Target, the universal stress protein UspA from Rhodobacterales: MFRHIMVPVDLANTDRLARALEVTADAARHYHARVTYVSASNTAPTEVADAPDEFRRKLGTFAAGQAQEHGIEAEGHALILPDARSDLDGALVETAREVGADLVIMASHDPGIVDHFWSSNGGAVARHSDASVMLVRGD

Starting design, a minibinder of 69 residues: EEEEEEEELEAFEEILNKTGFGLPREPDFLIILILKNPNGPPKFFKFDPKTRKFVKITEEEAEELLKKQ

Here is the predicted structure of the unmutated complex.
């Protein structure tokens, strides 16, 4: 029943999300859904990218790699936020609504990060969007 | 409503089985599924790796699981 899956990803740690990315690809193939990989950066330089345009390109390259590797339709959606830590909840809810996502798959390799993400981001998405949510914690 | 819910749970259970999730040798493994319900509040489920099925839980139980793990 799902047609569009949104997946928040941390571009600095994509190799630690392998299982969540496999679940995403399998779900996309099962439902014939497209995937939007969402990643946030603030406006200041980060270890992933020095400028917003470079960040968007890196995210697009990541999405294209997932599409090629898994045989799915995928795109990247960059969020450039003045303060990514405090703005992310609202930005994820707005993005899910804007792209028309009906499923959000959120993952983390760190139990402490999953707890924080649920209290700040996953909970906000579940309470304030039209999308169903899968939370994955584990390697 | 309940029939559609069961179909969605079964689909995710099949997806997770294909990806190799659900074996207890992975510490801290946790999957929570939150299904939107157009006629009421969202429903919460936890994946049980022994039965390889989603078990219905409350929102409060889901929050506790995420905080304690």
């Amino acid at each position: 029943m799902f047609r569009h899956i949104m997946v928040p990803v941390d571009l600095a740690n994509t190799d630690r999300l392998a299982r969540a990315l496999e679940v995403t690809a399998d779900a996309a193939r099962h439902y014939h859904a497209r995937v939007t990989y969402v990643s946030a950066s603030n406006t200041a330089p980060t270890e992933v990218a020095d400028a917003p345009d470079e960040f968007r390109r890196k995210l697009g390259t990541f999405a294209a790699g997932q599409a090629q590797e898994h045989g799915i339709e995928a795109e990247g959606h960059a969020l450039i936020l003045p303060d990514a830590r405090s703005d992310l909840d609202g930005a994820l809810v707005e993005t899910a609504r804007e792209v028309g996502a009906d499923l959000v798959i959120m993952a983390s390799h760190d139990p402490g990060i999953v707890d924080h993400f649920w209290s700040s981001n996953g909970g906000a998405v579940a309470r304030h969007s039209d999308a169903s949510v899968m939370l994955v914690r584990g390697d | 409503e309940e029939e559609e819910e069961e179909e969605e749970l079964e689909a995710f259970e099949e997806i997770l089985n294909k990806t190799g999730f659900g074996l207890p040798r992975e510490p801290d493994f946790l999957i929570i599924l939150i299904l939107k319900n157009p006629n009421g509040p969202p429903k919460f489920f936890k994946f049980d790796p022994k039965t390889r099925k989603f078990v219905k839980i409350t929102e409060e139980e889901a929050e506790e699981l995420l905080k304690k793990q």

The site has two neighbouring parts. The binder's first helix lies along a target helix bearing Val23, Asp26, Ala27 and His30, while its first strand pairs with the target strand running from Val133 to Arg137. The binder's second helix approaches target Asp115, Trp118 and Arg127. All structures and binding outcomes described here are computational predictions, and none comes from an assay.

## Design 1: T19R, F29L and E59R

Carrying T19R, F29L and E59R, the binder is predicted to interact with the target more strongly than the starting design does. In the first helix, Arg19 gives up threonine's contact with target Val23 but forms a salt bridge with Asp26, despite lying near the target's Arg29. In the second helix, Arg59 trades glutamate's salt bridge with target Arg127 for one with Asp115, rests against Val114 and hydrogen-bonds to the Trp118 backbone. Binder loop position 29 stays peripheral. Pairing with the target's acidic residues plausibly helps, although no replacement is isolated. All three are carried forward.

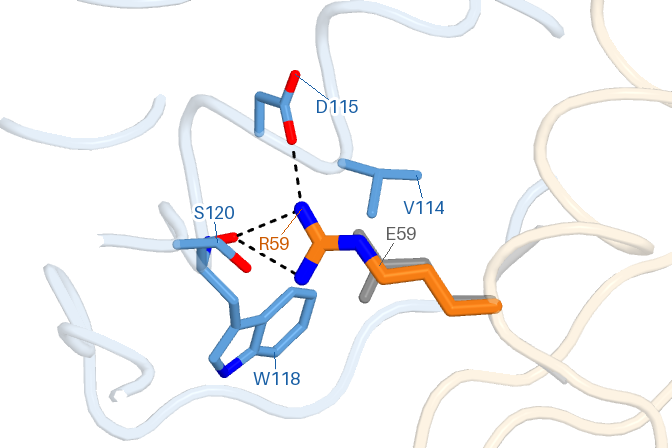
E59R near target Val114, Asp115 and Trp118, with the old binder laid onto the new pose, the old side chain gray, the new one orange and target residues blue. Throughout, dashed lines are the polar contacts of just the one model drawn; the text counts only contacts that most of the models share.

## Design 2: I31E and I32A

When I31E and I32A are introduced, the modelled complex is far weaker. Both lie in the binder's first strand. Ile31 covers target Met134 and Val136, whereas glutamate leaves them for Arg137, and the binder settles differently. Ala32 still pairs with the backbone of target Leu135, so the likely cost is the loss of hydrophobic bulk along the strand. Both isoleucines stay.

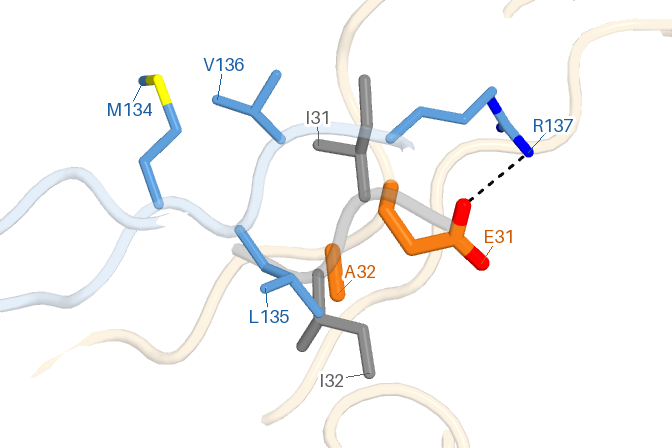
I31E and I32A beside target Met134, Leu135, Val136 and Arg137.

## Design 3: E8I and L66I

With E8I and L66I in place, the target is expected to be engaged better than by the best design so far. Ile8, in the first helix, loses glutamate's hydrogen bond to the target Met1 backbone but stays against Phe2, a natural partner for a hydrocarbon side chain. Nearby, binder Phe12 moves from target Leu103 to Val23 and Ala27, and binder Leu16 reaches target Met134. Ile66, in the second helix, keeps leucine's contacts with target Pro111, Leu135 and Arg137. The gain may reflect a better seated first helix, and both replacements are kept.

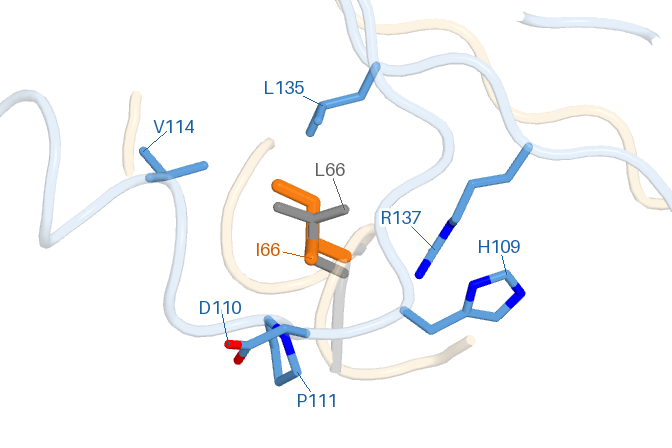
L66I among target Pro111, Leu135 and Arg137.

## Design 4: K36M

Carrying K36M alone, the binder forms a stronger predicted interaction than the best design so far. In the loop after the first strand, Lys36 hydrogen-bonds to the backbone of target Asp130. Methionine gives up that bond and lies against Arg127 and Asp130, while its own backbone still bonds to target Ser132. A flexible, uncharged chain may sit more comfortably beside arginine than lysine does. Met36 is carried forward.

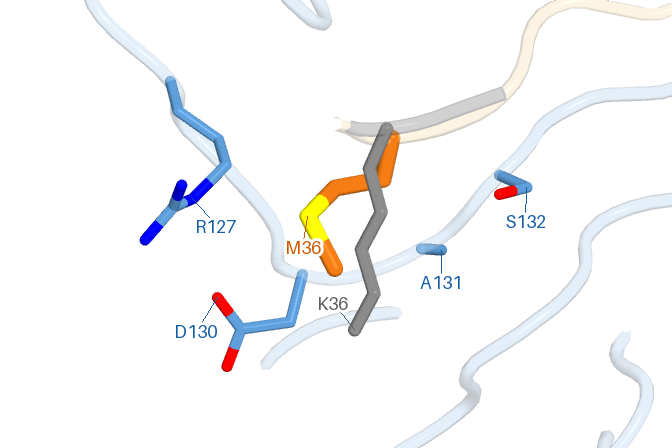
K36M beside target Arg127, Asp130 and Ser132.

## Design 5: E26H and M36K

When E26H and M36K are introduced, the computed complex is about as tight as before. In the loop preceding the first strand, His26 only grazes target Arg19, with which glutamate forms a salt bridge. Lys36 loses methionine's contacts with target Arg127 and Asp130. These losses carry no evident cost, which tempers the case for methionine. Neither replacement is kept.

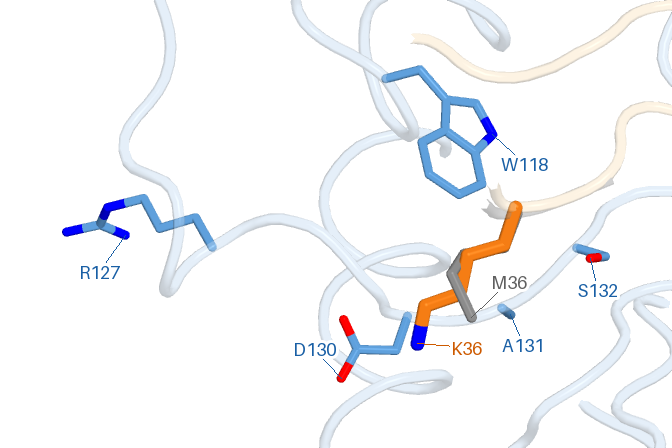
M36K near target Arg127, Asp130 and Ser132.

## Design 6: K67R and Q69H

With K67R and Q69H in place, the target is predicted to be engaged about as well as by the best design so far. Arg67, in the second helix, rests on target Pro111 just as lysine does. The backbone of the binder's last residue switches its hydrogen bond from target His109 to Arg137. Like is exchanged for like, and neither replacement is retained.

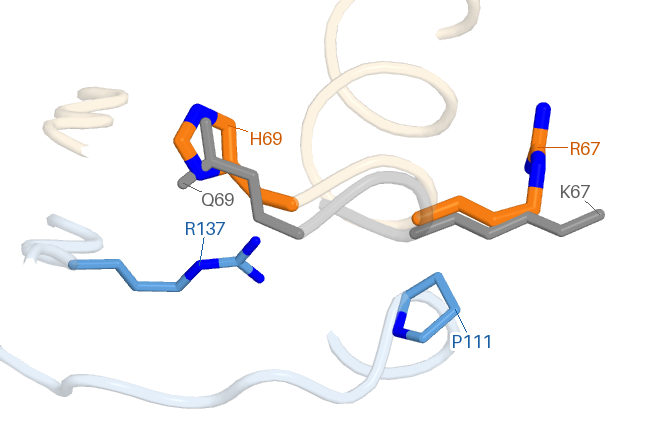
K67R and Q69H near target Pro111 and Arg137.

## Design 7: I8M and L30Y

Carrying I8M and L30Y, the binder has a far weaker predicted interaction than the best design so far. Met8 still touches target Met1 and Phe2, and Tyr30, in the first strand, preserves leucine's backbone pairing and side-chain contact with target Arg137. These contacts do not explain the loss. Elsewhere, binder Phe12 slips from target Val23 and Ala27 back to Leu103, and binder Leu16 leaves target Met134, hinting at a less favorable seating of the helix. Both replacements are dropped.

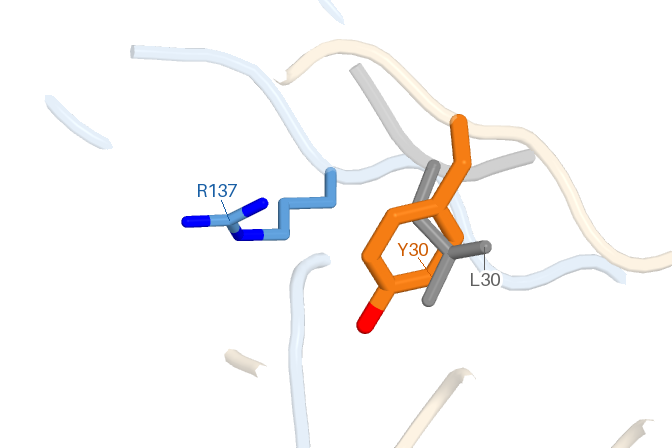
L30Y beside target Arg137.

## Design 8: F44G

When F44G is introduced by itself, the predicted complex is far weaker. Phe44, in the binder's second strand, leans on target Val114, while glycine makes no lasting contact. The binder moves, separating its Met36 from target Arg127 and its Arg59 from the target Trp118 backbone. The ring probably supports the binder's own structure as well as the interface, and glycine is a poor strand former. Phe44 stays.

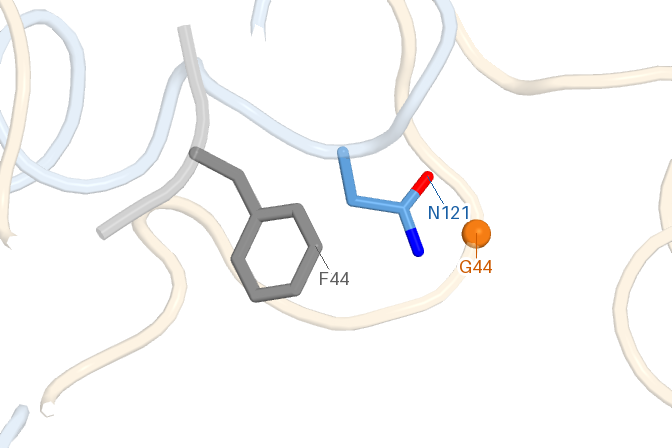
F44G near target Asn121, with the old binder laid onto the new pose.

## Design 9: E7A and Q69H

With E7A and Q69H in place, modelled engagement of the target is about equal to that of the best design so far. Position 7, in the first helix, has no consistent partner as either glutamate or alanine. His69 loses the backbone hydrogen bond to target His109 and lies against Arg137. Both positions appear tolerant, and neither replacement is adopted.

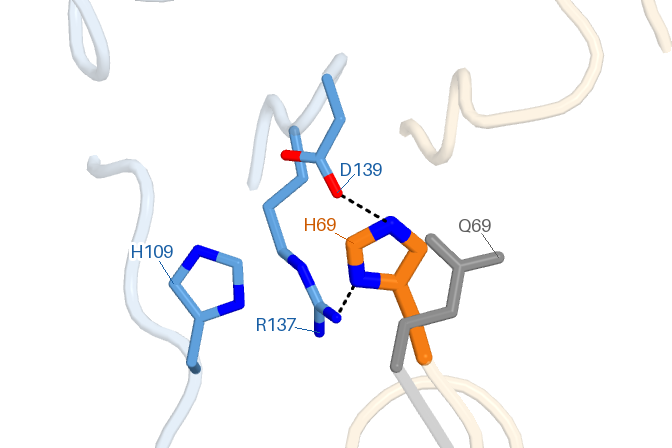
Q69H near target His109, Arg137 and Asp139.

## Design 10: I15A, F44V and R59W

Carrying I15A, F44V and R59W, the binder is expected to interact more weakly than the best design so far. Ala15, in the first helix, retains target Asp26 but cannot reach Val23 and Ala27 as isoleucine does. Val44 falls short of target Val114. Trp59 lies against target Val114 and Trp118, but lacks arginine's salt bridge to Asp115 and its hydrogen bond. Any of these losses could contribute, and the set is discarded.

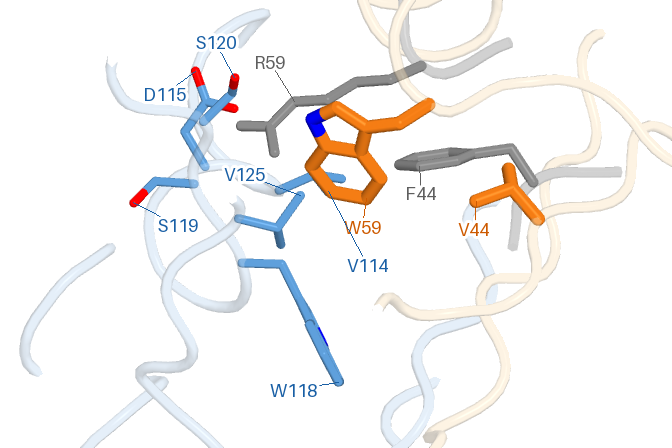
R59W and F44V near target Val114, Asp115 and Trp118.

## Design 11: E4W and F12D

When E4W and F12D are introduced, the computed complex is far weaker. Binder Phe12 fills a hydrophobic patch formed by target Phe2, Val23, Ala27, Tyr31 and Met134, whereas aspartate merely brushes Met1. Trp4 loses glutamate's contact with target Met1, and the binder is displaced. The likeliest cause is exchanging a large ring for a short, charged group that is costly to bury. Neither replacement is kept.

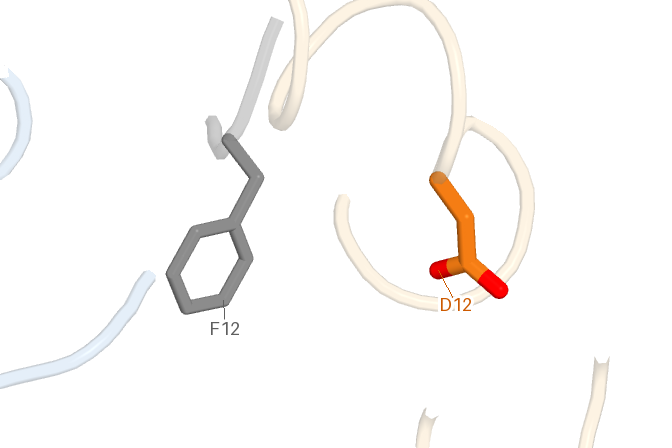
F12D, with the old binder laid onto the new pose and no target residue close enough to be drawn.

## Design 12: D28G, M36K and K67R

With D28G, M36K and K67R in place, the target is predicted to be held about as well as by the best design so far. Binder loop position 28 only skims the target's C-terminal residues as either aspartate or glycine, and Arg67 keeps lysine's contact with target Pro111. Lys36 again loses target Arg127 and Asp130 without a clear penalty, suggesting that methionine's advantage depends on context. None is carried forward.

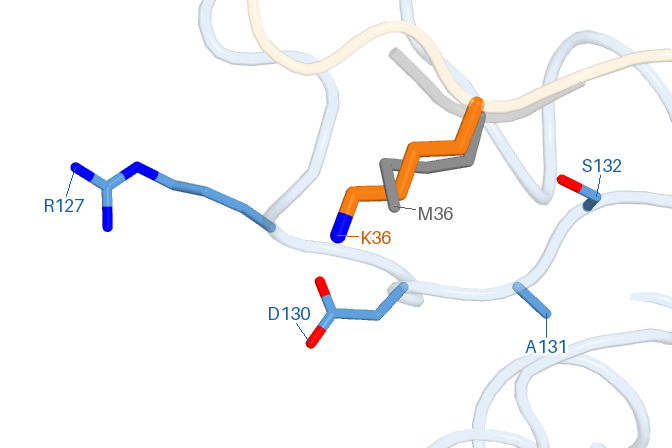
M36K beside target Arg127, Asp130 and Ser132.

## Design 13: L33K, F54I and R59E

Carrying L33K, F54I and R59E, the binder forms a far weaker modelled interaction than the best design so far. Leu33, in the first strand, lies against target Met134, but lysine turns to the backbone of Phe117 and Trp118. The strand pairing slips, with binder Leu29 replacing Leu30 opposite target Arg137. Ile54, in the third strand, loses a faint contact with target Met134, and Glu59 loses all of arginine's partners. A charge in the hydrophobic strand and an acid near target Asp115 are both plausible causes. All three replacements are dropped.

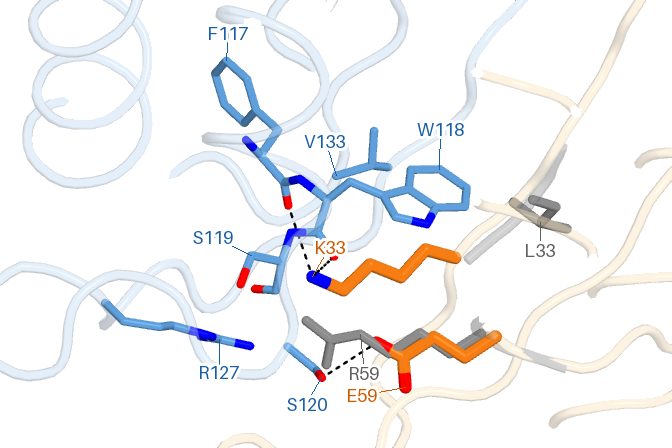
L33K and R59E near target Phe117, Trp118 and Val133, with the old binder laid onto the new pose.

## Design 14: A11E and M36F

When A11E and M36F are introduced, the predicted complex is weaker. In the first helix, Ala11 sits against target His30, while the longer glutamate hydrogen-bonds to Tyr31 instead. Binder Phe12 loses target Val23 and Ala27, and binder Leu16 loses target Met134. Phe36 keeps methionine's partners, so disturbance of the helix is the more visible explanation, though it is not isolated. Neither replacement is retained.

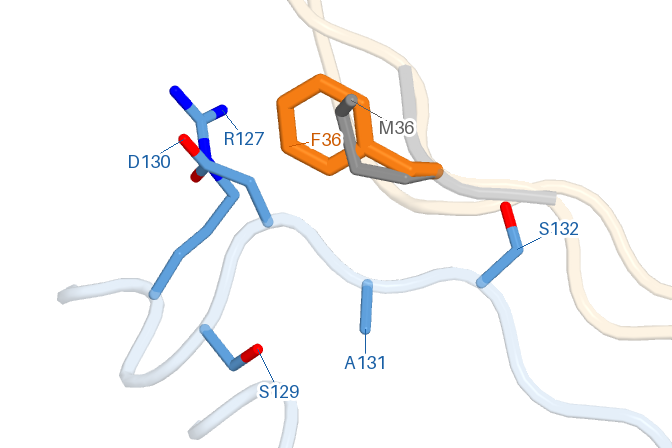
M36F beside target Arg127, Asp130 and Ser132.

## Design 15: F12S and F21Y

With F12S and F21Y in place, the target is expected to be engaged less well than by the best design so far. Ser12 largely vacates the hydrophobic patch, only grazing target Tyr31 and Met134. Tyr21, in the loop after the first helix, keeps phenylalanine's contacts with target Arg19 and Val23 and adds hydrogen bonds to Glu22 and Asp26. These apparently cannot make up for the missing ring at position 12, and both replacements are discarded.

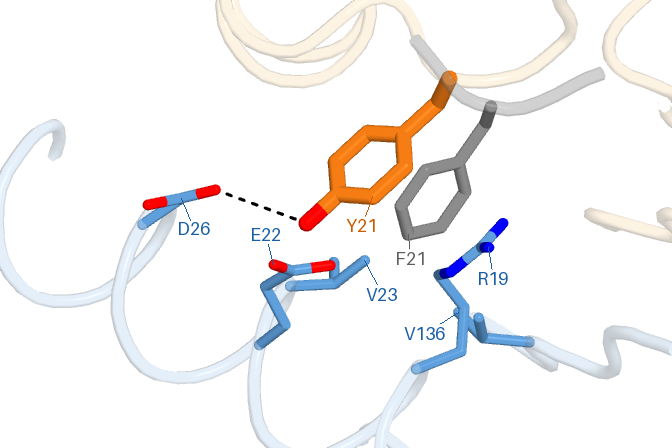
F21Y among target Arg19, Glu22, Val23 and Asp26.

## Design 16: R19Y, F21M and I66S

Carrying R19Y, F21M and I66S, the binder has a weaker predicted interaction than the best design so far. Tyr19 reduces the salt bridge with target Asp26 to a hydrogen bond, although binder Lys18 now pairs with that aspartate. Met21 keeps phenylalanine's partners. Ser66 still touches target Pro111 but no longer reaches Leu135. The lost hydrophobic contact and altered charge pairing may both matter, and the set is not kept.

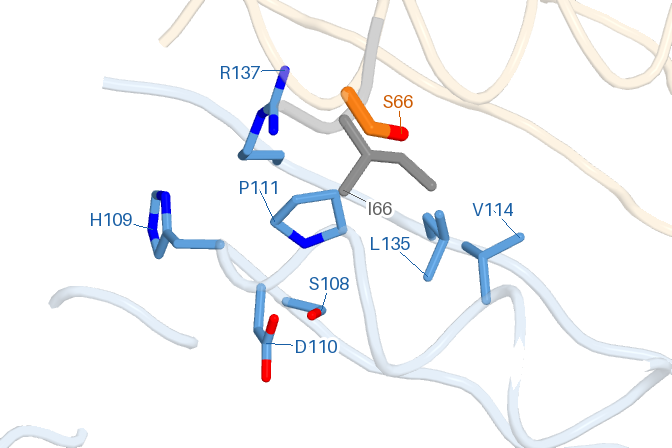
I66S near target Pro111, Leu135 and Arg137.

## What the target favors

The best design overall is design 4, which combines E8I, T19R, F29L, K36M, E59R and L66I and is predicted to bind far better than the starting design.

Final sequence: EEEEEEEILEAFEEILNKRGFGLPREPDLLIILILMNPNGPPKFFKFDPKTRKFVKITREEAEELIKKQ

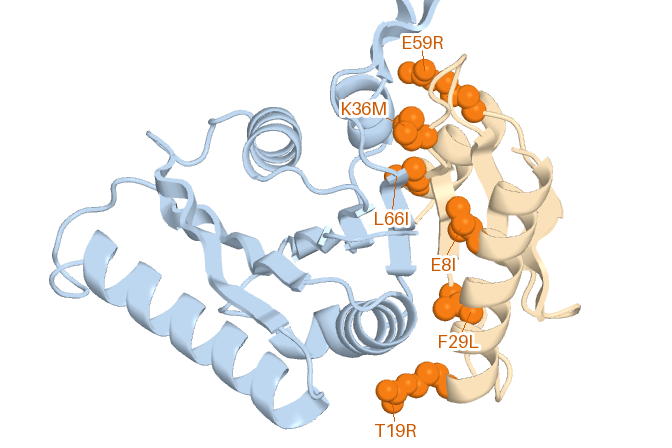
The whole final complex, with the target pale blue, the binder pale orange and the side chains that differ from the start as orange spheres.

The predictions favor a hydrophobic face on the binder's first helix, with Phe12 filling the patch between target Phe2, Val23, Ala27, Tyr31 and Met134, flanked by Ile8, Ile15 and a small Ala11. They also favor aliphatic residues at binder positions 30 to 33, paired along the target strand that carries Met134 to Arg137. Binder Phe44 against target Val114 and binder Ile66 against target Pro111 and Leu135 complete the nonpolar surface.

Around it, the preferred design places arginines at binder positions 19 and 59, facing target Asp26 and Asp115, and methionine at 36, although lysine there is tolerated in some combinations. Binder positions 7, 26, 28, 67 and 69 accept the replacements tried. The predictions argue against small polar residues at position 12, charges at 31 or 33, and removal of the ring at 44. Of these positions only 44 is tested alone, so the other preferences are inferred from combined replacements.